Mutational analysis of a minibinder against a Lysobacter cupin

The target was a cupin from Lysobacter.

Target sequence: MSATVLRGAGYTAERAWGSTVVATFGDIEASVHWTDAGYPWHVNDGDELFVVLAGTVDMHWRRPGDPVQVATLEAGDLWSGKAGIEHRAVPRGQARVLVMETPFADTLVDAG

Starting minibinder: NEEYEEKMRKLLEKLGTIDELKDAFHKIINDDPFKDLPPEERKKMRKRLKELMRERYKELRAQQ

Predicted starting complex, target first:
């Protein structure tokens, strides 16, 4: 039994989207990620909360068959994606993000 | 494809920790090992791999 502090704005990893789990709530994991590269287009089979801790991330998303929407997320901004929403997160330079989702939710999809 | 299924099961069975399983998932996302399969088969294999990884995750969690 313990409490710990992770300074999320300074988190780094050996490769883009490298991460560490900071908490688990039932089947939901909260993980802090570091990245300097875009993530491929994918869809989750559950809901996702995506919180920018540091840096800037362009979030691209769509319902299948619909036009792509884009929002630029800064530190403190949150993106909430329902199951079935296709999306791709693209950092401008380096970014640190908190992601909450079920483990292994991602399935790659064609960019369309 | 039963050959792909067998290879996936054997690979996952060798992963002894949740950290190893997550590393494997990240590598699969980056490498996209099914990209050269026909589209329908590719979709099936991507979905099946996720199911197997989640089964392994539950097994490893239960050992803790």
């Amino acid at each position: 039994m313990s409490a710990t502090v992770l300074r999320g704005a300074g988190y780094t990893a050996e490769r883009a989207w490298g991460s560490t789990v900071v908490a688990t709530f039932g089947d939901i994991e909260a993980s802090v990620h570091w990245t300097d590269a875009g993530y491929p287009w994918h869809v989750n089979d559950g809901d996702e909360l995506f919180v920018v801790l540091a840096g800037t991330v362009d979030m691209h998303w769509r319902r299948p068959g619909d036009p792509v929407q884009v929002a630029t997320l800064e530190a403190g901004d949150l993106w909430s994606g329902k199951a079935g929403i296709e999306h791709r997160a693209v950092p401008r330079g380096q970014a640190r993000v908190l992601v909450m989702e079920t483990p292994f939710a991602d399935t790659l999809v064609d960019a369309g | 494809n039963e050959e792909y299924e067998e290879k996936m099961r054997k690979l996952l069975e060798k992963l002894g920790t949740i950290d190893e399983l997550k590393d494997a998932f990240h590598k699969i996302i980056n490498d996209d090992p099914f990209k050269d399969l026909p589209p329908e088969e590719r979709k099936k294999m991507r979905k099946r791999l996720k199911e197997l990884m989640r089964e392994r995750y539950k097994e490893l969690r239960a050992q803790q």

None of these binders was made or assayed, and all structures and binding effects are computed predictions.

The first step introduced F25→V + D32→E + R46→Y + R54→T into the binder, and predicted binding was weaker. In the starting design, binder F25 lay against target F104 and D106, while D32 and R46 met target L108. Binder R54, in helix 3, formed a salt bridge with target D45 and hydrogen bonds to T102 and the backbone of P103 and F104. Threonine is probably too short to replace it, but the mutant could not be placed reliably. The starting design remained the incumbent.

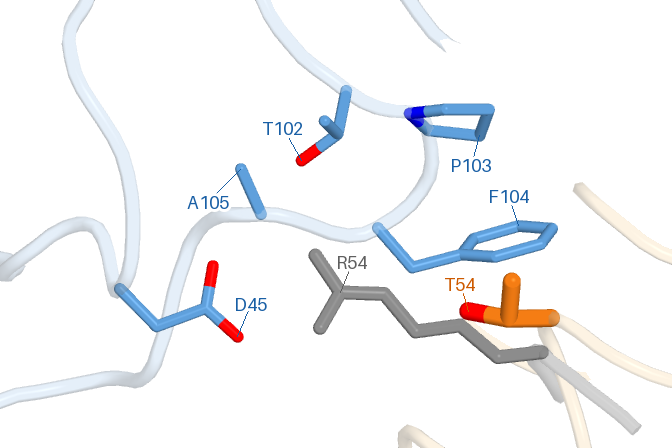
R54→T beside target D45 and T102 to A105, with the old side chain gray, the new one orange and target residues blue. Dashes in these pictures mark polar contacts in a single prediction; some don't hold up in repeat predictions, and the text doesn't count them.

With R46→M + K50→F + R54→H + Y57→R, computed binding went down sharply. Binder K50 and R54 had both paired with target D45, and Y57 had hydrogen-bonded to target E29 while resting on P103 and F104. No dependable model of the complex emerged, although removing the positive charges facing D45 was a plausible cause.

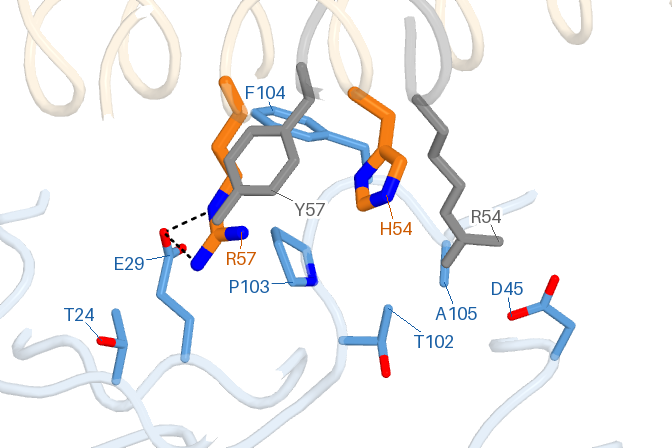
Y57→R and R54→H, with target E29, D45, P103 and F104.

The variant K22→G + I29→Y + R46→F + R61→H was predicted to bind worse. Binder K22 had formed a salt bridge with target E29, I29 had touched target Y39 and L108, and R61 had bonded to the backbone of target G26. Glycine offers no side chain and tends to destabilize helices, but the new binding mode was too uncertain to assign a cause.

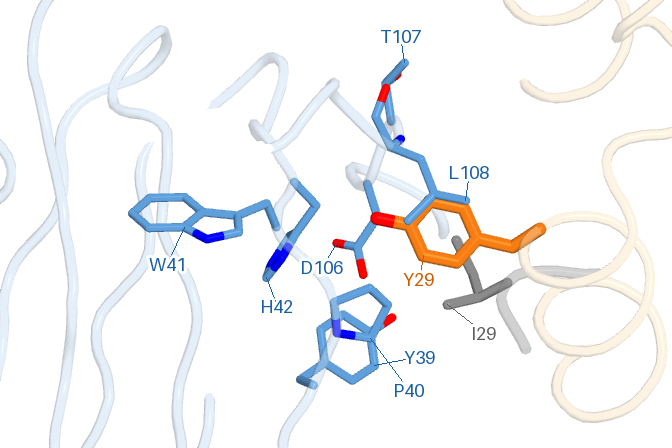
I29→Y near target Y39, D106 and L108.

R42→N + K50→E + Y57→R + R61→P gave weaker predicted binding. Binder R42 had paired with target D110, and K50 with target D45 and T107. The mutations removed the first positive charge, reversed the second and put proline into helix 3. Any of these may have hurt, and the model gave no trustworthy placement.

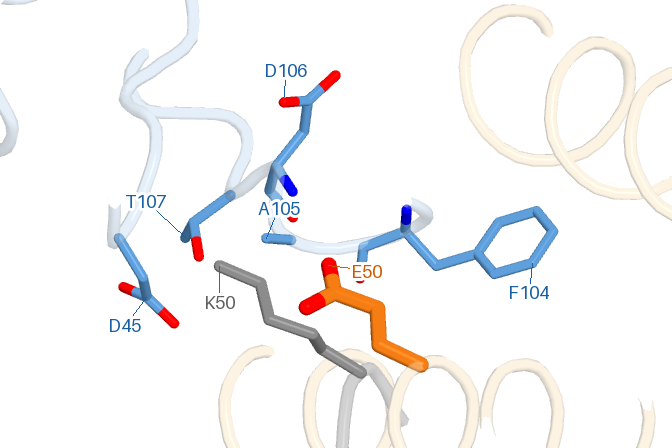
K50→E beside target D45, A105 and T107.

The single mutation R46→Q made predicted binding much stronger. The arginine, in binder helix 3, had hydrogen-bonded to the backbone of target L108, whereas the glutamine only grazed target T107. Binder K50 gained a bond to the backbone of target D106 but lost its salt bridge with D45, and binder D32 left target L108. These contacts did not explain so large a gain. The Q46 design became the incumbent.

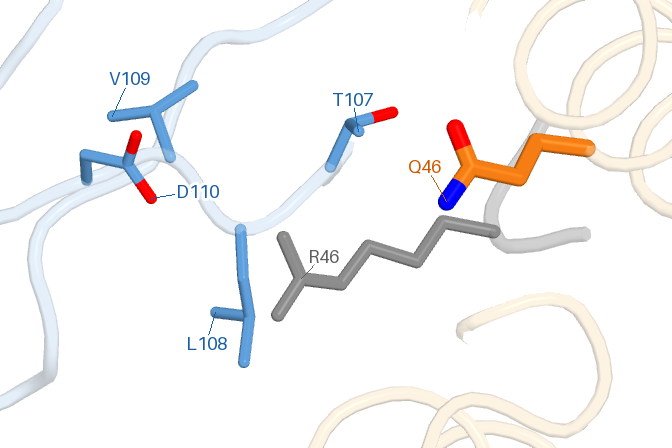
R46→Q alongside target T107 to D110.

For K22→E + F25→G + N30→Q + M53→H, computed binding fell steeply. In binder helix 2, a salt bridge with target E29 gave way to an acid facing an acid, and glycine gave up most of the contact F25 had made with target F104 and D106. Binder H53 still touched F104, and Q30 newly reached target A16, Y39 and P40. Repulsion and lost nonpolar burial probably outweighed the additions.

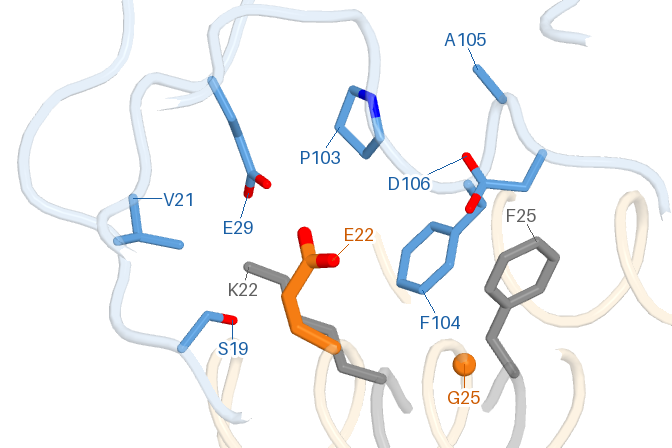
K22→E and F25→G, with target E29, F104 and D106.

The combination L21→F + I29→Y + Y57→F + K58→E was predicted to bind much worse. Binder L21 had rested on target F104 and I29 on target D106 and L108, so larger rings may have crowded these sites. Binder F57 lacked the hydroxyl that had bonded to target E29, while K58 had only brushed target D27. The mutant's position on the target was unresolved.

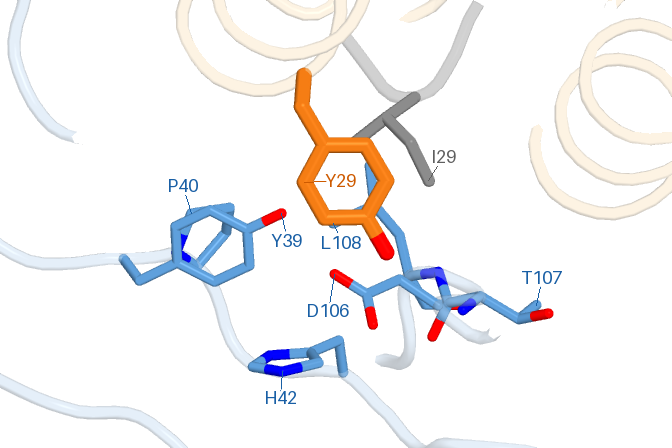
I29→Y among target Y39, D106 and L108.

R54→E alone made predicted binding much weaker. The arginine had paired with target D45, lain against T102 and F104, and bonded to the backbone of P103 and F104. The glutamate kept only a marginal contact with F104, and the binder shifted, gaining contacts from its D19 to target T20 and V21. The site evidently suited a long, positive hydrogen-bond donor, which can reach both a carboxylate and backbone carbonyls.

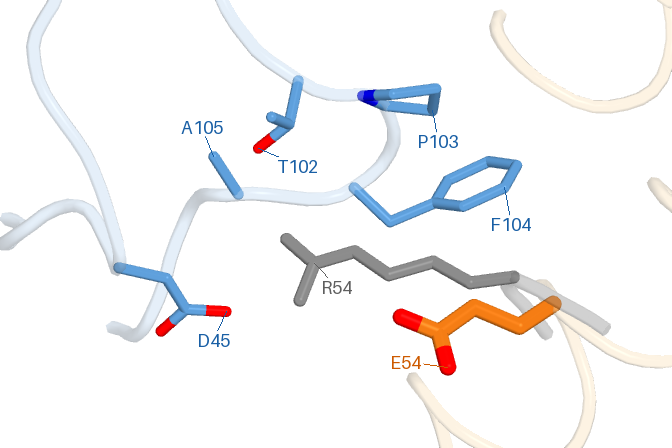
R54→E facing target D45 and T102 to A105.

Computed binding went down heavily with K22→S + F25→M + R54→T + R61→K. Binder K22, F25 and R54 had all touched target F104, and R61 had met target T24 and G26. No reliable complex was obtained. Serine and threonine could not have kept the salt bridges to target E29 and D45, which may account for part of the loss.

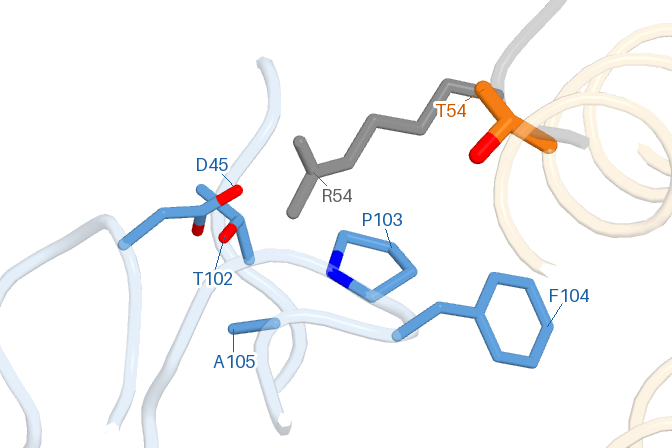
R54→T near target D45, P103 and F104.

K22→H + H26→R + N30→M + M53→A was predicted to bind much better. Binder H22 replaced the salt bridge to target E29 with a hydrogen bond and lay against P103 and F104. Binder positions 26 and 30 had made no consistent contact before. Now R26 lay along target W17 and Y39 and bonded to S19 and the W17 backbone, and M30 covered target Y39 and P40. Binder A53 still touched target F104, and D19 engaged target T20 and V21. The broader footprint of helix 2 probably helped, though no mutation was isolated. This design became the incumbent.

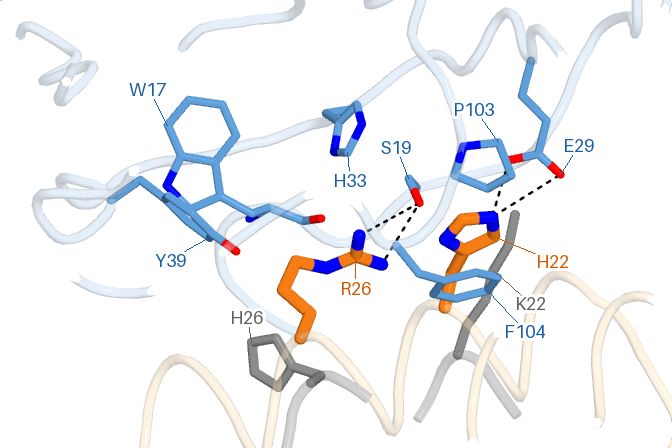
K22→H and H26→R, with target W17, S19, E29, Y39 and F104.

After D19→N + F25→K + M30→Q + Q46→E, predicted binding was far weaker. Binder N19 and E46 kept their predecessors' contacts, and K25 stayed on target F104 while adding a salt bridge with D106. Binder Q30 moved from target Y39 and P40 to R15 and A16, and R26 also left Y39. Polar replacements for F25 and M30 may have covered the aromatic surfaces poorly despite their new bonds.

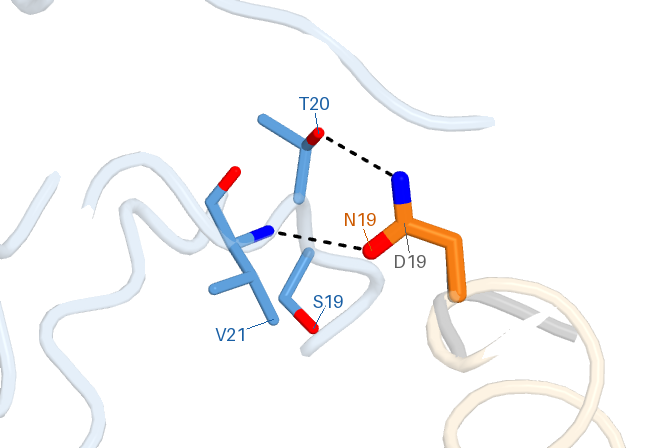
D19→N beside target S19, T20 and V21.

The mutation D32→N left computed binding essentially unchanged. Both side chains, in the binder loop after helix 2, rested against target L108, suggesting that this contact did not depend on charge. The incumbent was kept.

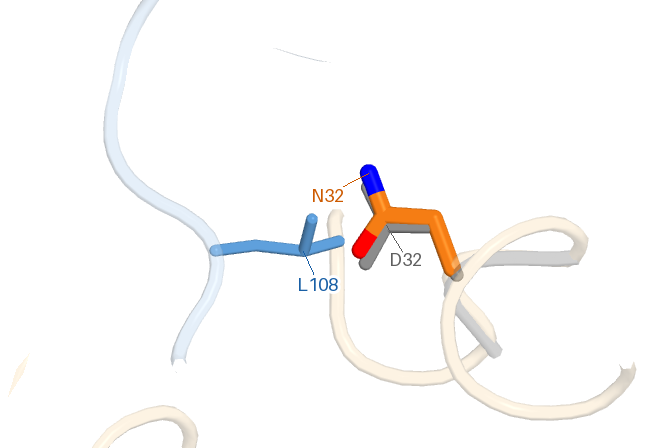
D32→N next to target L108.

D19→F + D32→A + A53→P + R54→K lowered computed binding greatly. Binder F19 lost the hydrogen bonds to target T20 and V21, and A32 no longer held target L108. Binder P53 still touched target F104 but may have distorted helix 3. Binder K54 also touched F104, yet made neither the salt bridge with target D45 nor the backbone bonds, so positive charge alone did not reproduce the arginine's contacts in this variant.

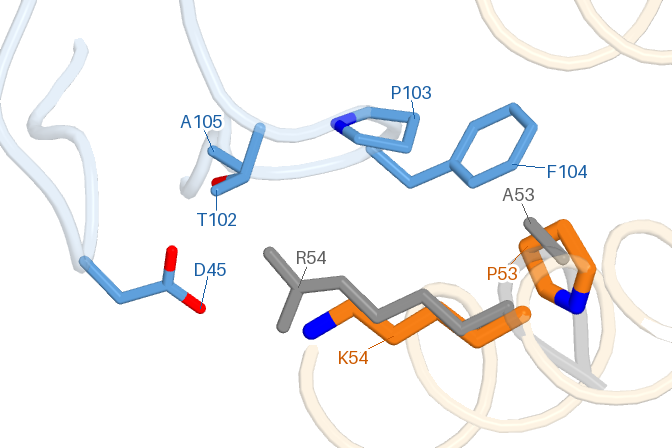
R54→K and A53→P, with target D45, P103 and F104.

With L15→A + D31→E + K47→E + L49→K, predicted binding was stronger. None of these binder positions had made a persistent target contact, and A15 and E31 still made none. In helix 3, K49 bonded to the backbone of target D106 and E47 brushed T107. Binder I29 gained contact with target Y39 as R26 lost it, and binder D23 lost a salt bridge with target R15. The K49 bond may have contributed, but its effect was not separated from the rest. All four mutations passed into the new incumbent.

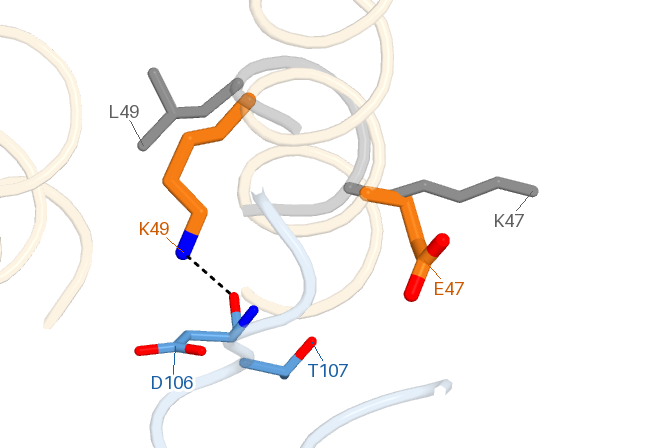
L49→K and K47→E near target D106 and T107.

The variant L21→M + D32→G + Q46→D + Y57→F was predicted to bind far worse. Binder M21 stayed on target F104, but G32 lost target L108. In the incumbent, binder Q46 lay against target T107 and L108 and bonded to the L108 backbone; the shorter aspartate reached only T107. Binder F57 kept its ring contacts without the hydrogen bond to target E29. These losses may have added up.

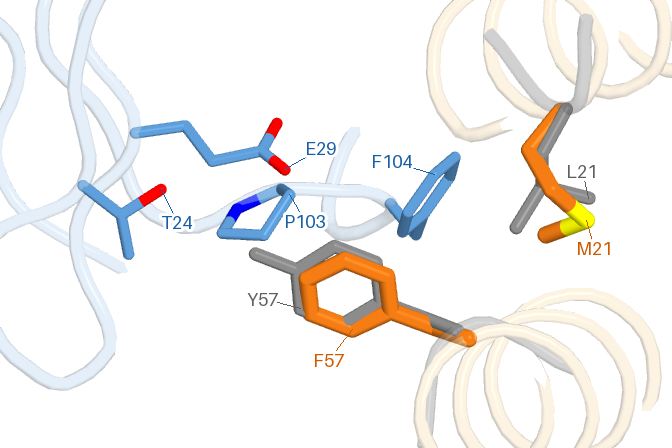
Y57→F and L21→M, with target E29, P103 and F104.

D19→E + H22→K + Q46→R + A53→M sent computed binding down sharply. Binder E19 barely reached target T20 and lost the aspartate's hydrogen bonds there and at V21. The other mutations restored starting residues: K22 paired with target E29, M53 touched target F104, and R46 exchanged its bond to the target L108 backbone for a salt bridge with D110. Binder K49 also lost its bond to target D106. The added salt bridges apparently did not compensate.

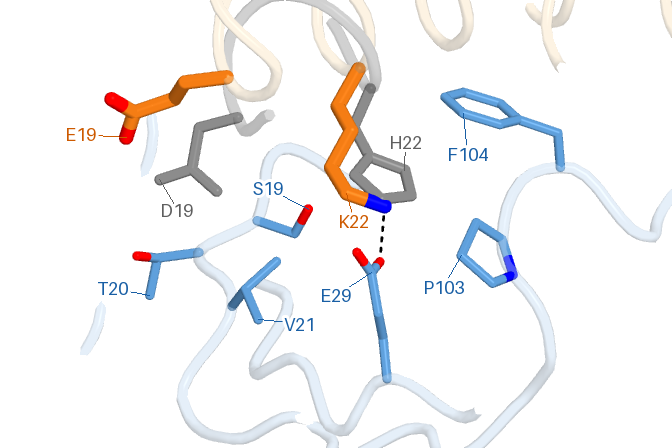
H22→K and D19→E, with target T20, V21, E29 and F104.

For E6→R + K10→E + M30→L + Q46→R, predicted binding was weaker. Binder positions 6 and 10, in helix 1, stayed clear of the target, and L30 covered target Y39 and P40 as methionine had. Binder R46 paired with target D110 but left L108, and I29 moved from target Y39 to D106. The result agreed with the earlier advantage of glutamine over arginine at 46, although the other mutations could have contributed.

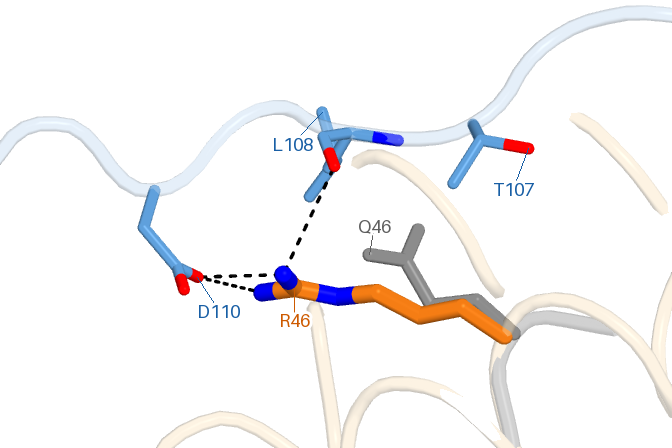
Q46→R beside target T107, L108 and D110.

The best design overall carried L15→A + K22→H + H26→R + N30→M + D31→E + R46→Q + K47→E + L49→K + M53→A. It was predicted to bind much better than the starting design, and its interface was modelled with confidence.

Final minibinder: NEEYEEKMRKLLEKAGTIDELHDAFRKIIMEDPFKDLPPEERKKMQERKKELARERYKELRAQQ

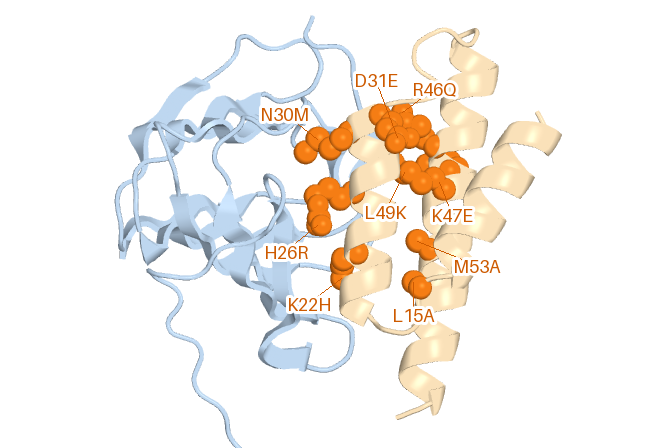
The whole final complex, with the target pale blue, the binder pale orange and side chains that differ from the start as orange spheres.

Taken together, the predictions favored enclosing target F104 with binder helices 2 and 3, using nonpolar or ring side chains at 21, 22, 25, 53 and 57, with alanine sufficient at 53. They favored arginine at binder 54 for target D45 and the nearby backbone, supported by K50, and hydrogen-bond donors, H22 and Y57, facing target E29. Along target D106 to D110, the preferred binder residues were a neutral glutamine at 46, lysine at 49, the original R42, and aspartate or asparagine at 32. The best design also used a short polar residue at 19 for target T20 and V21, arginine at 26 for target W17, and nonpolar residues at 29 and 30 for target Y39, P40 and L108.

The predictions disfavored glutamate at binder 54 and arginine at 46, the preferences established by single mutations. With less certainty, because other mutations accompanied them, they also disfavored acids at 22, 46 and 50, replacement of F25 or Y57, tyrosine at 29, and glycine or proline within the contacting helices. An extra salt bridge was not in itself a sign of stronger predicted binding.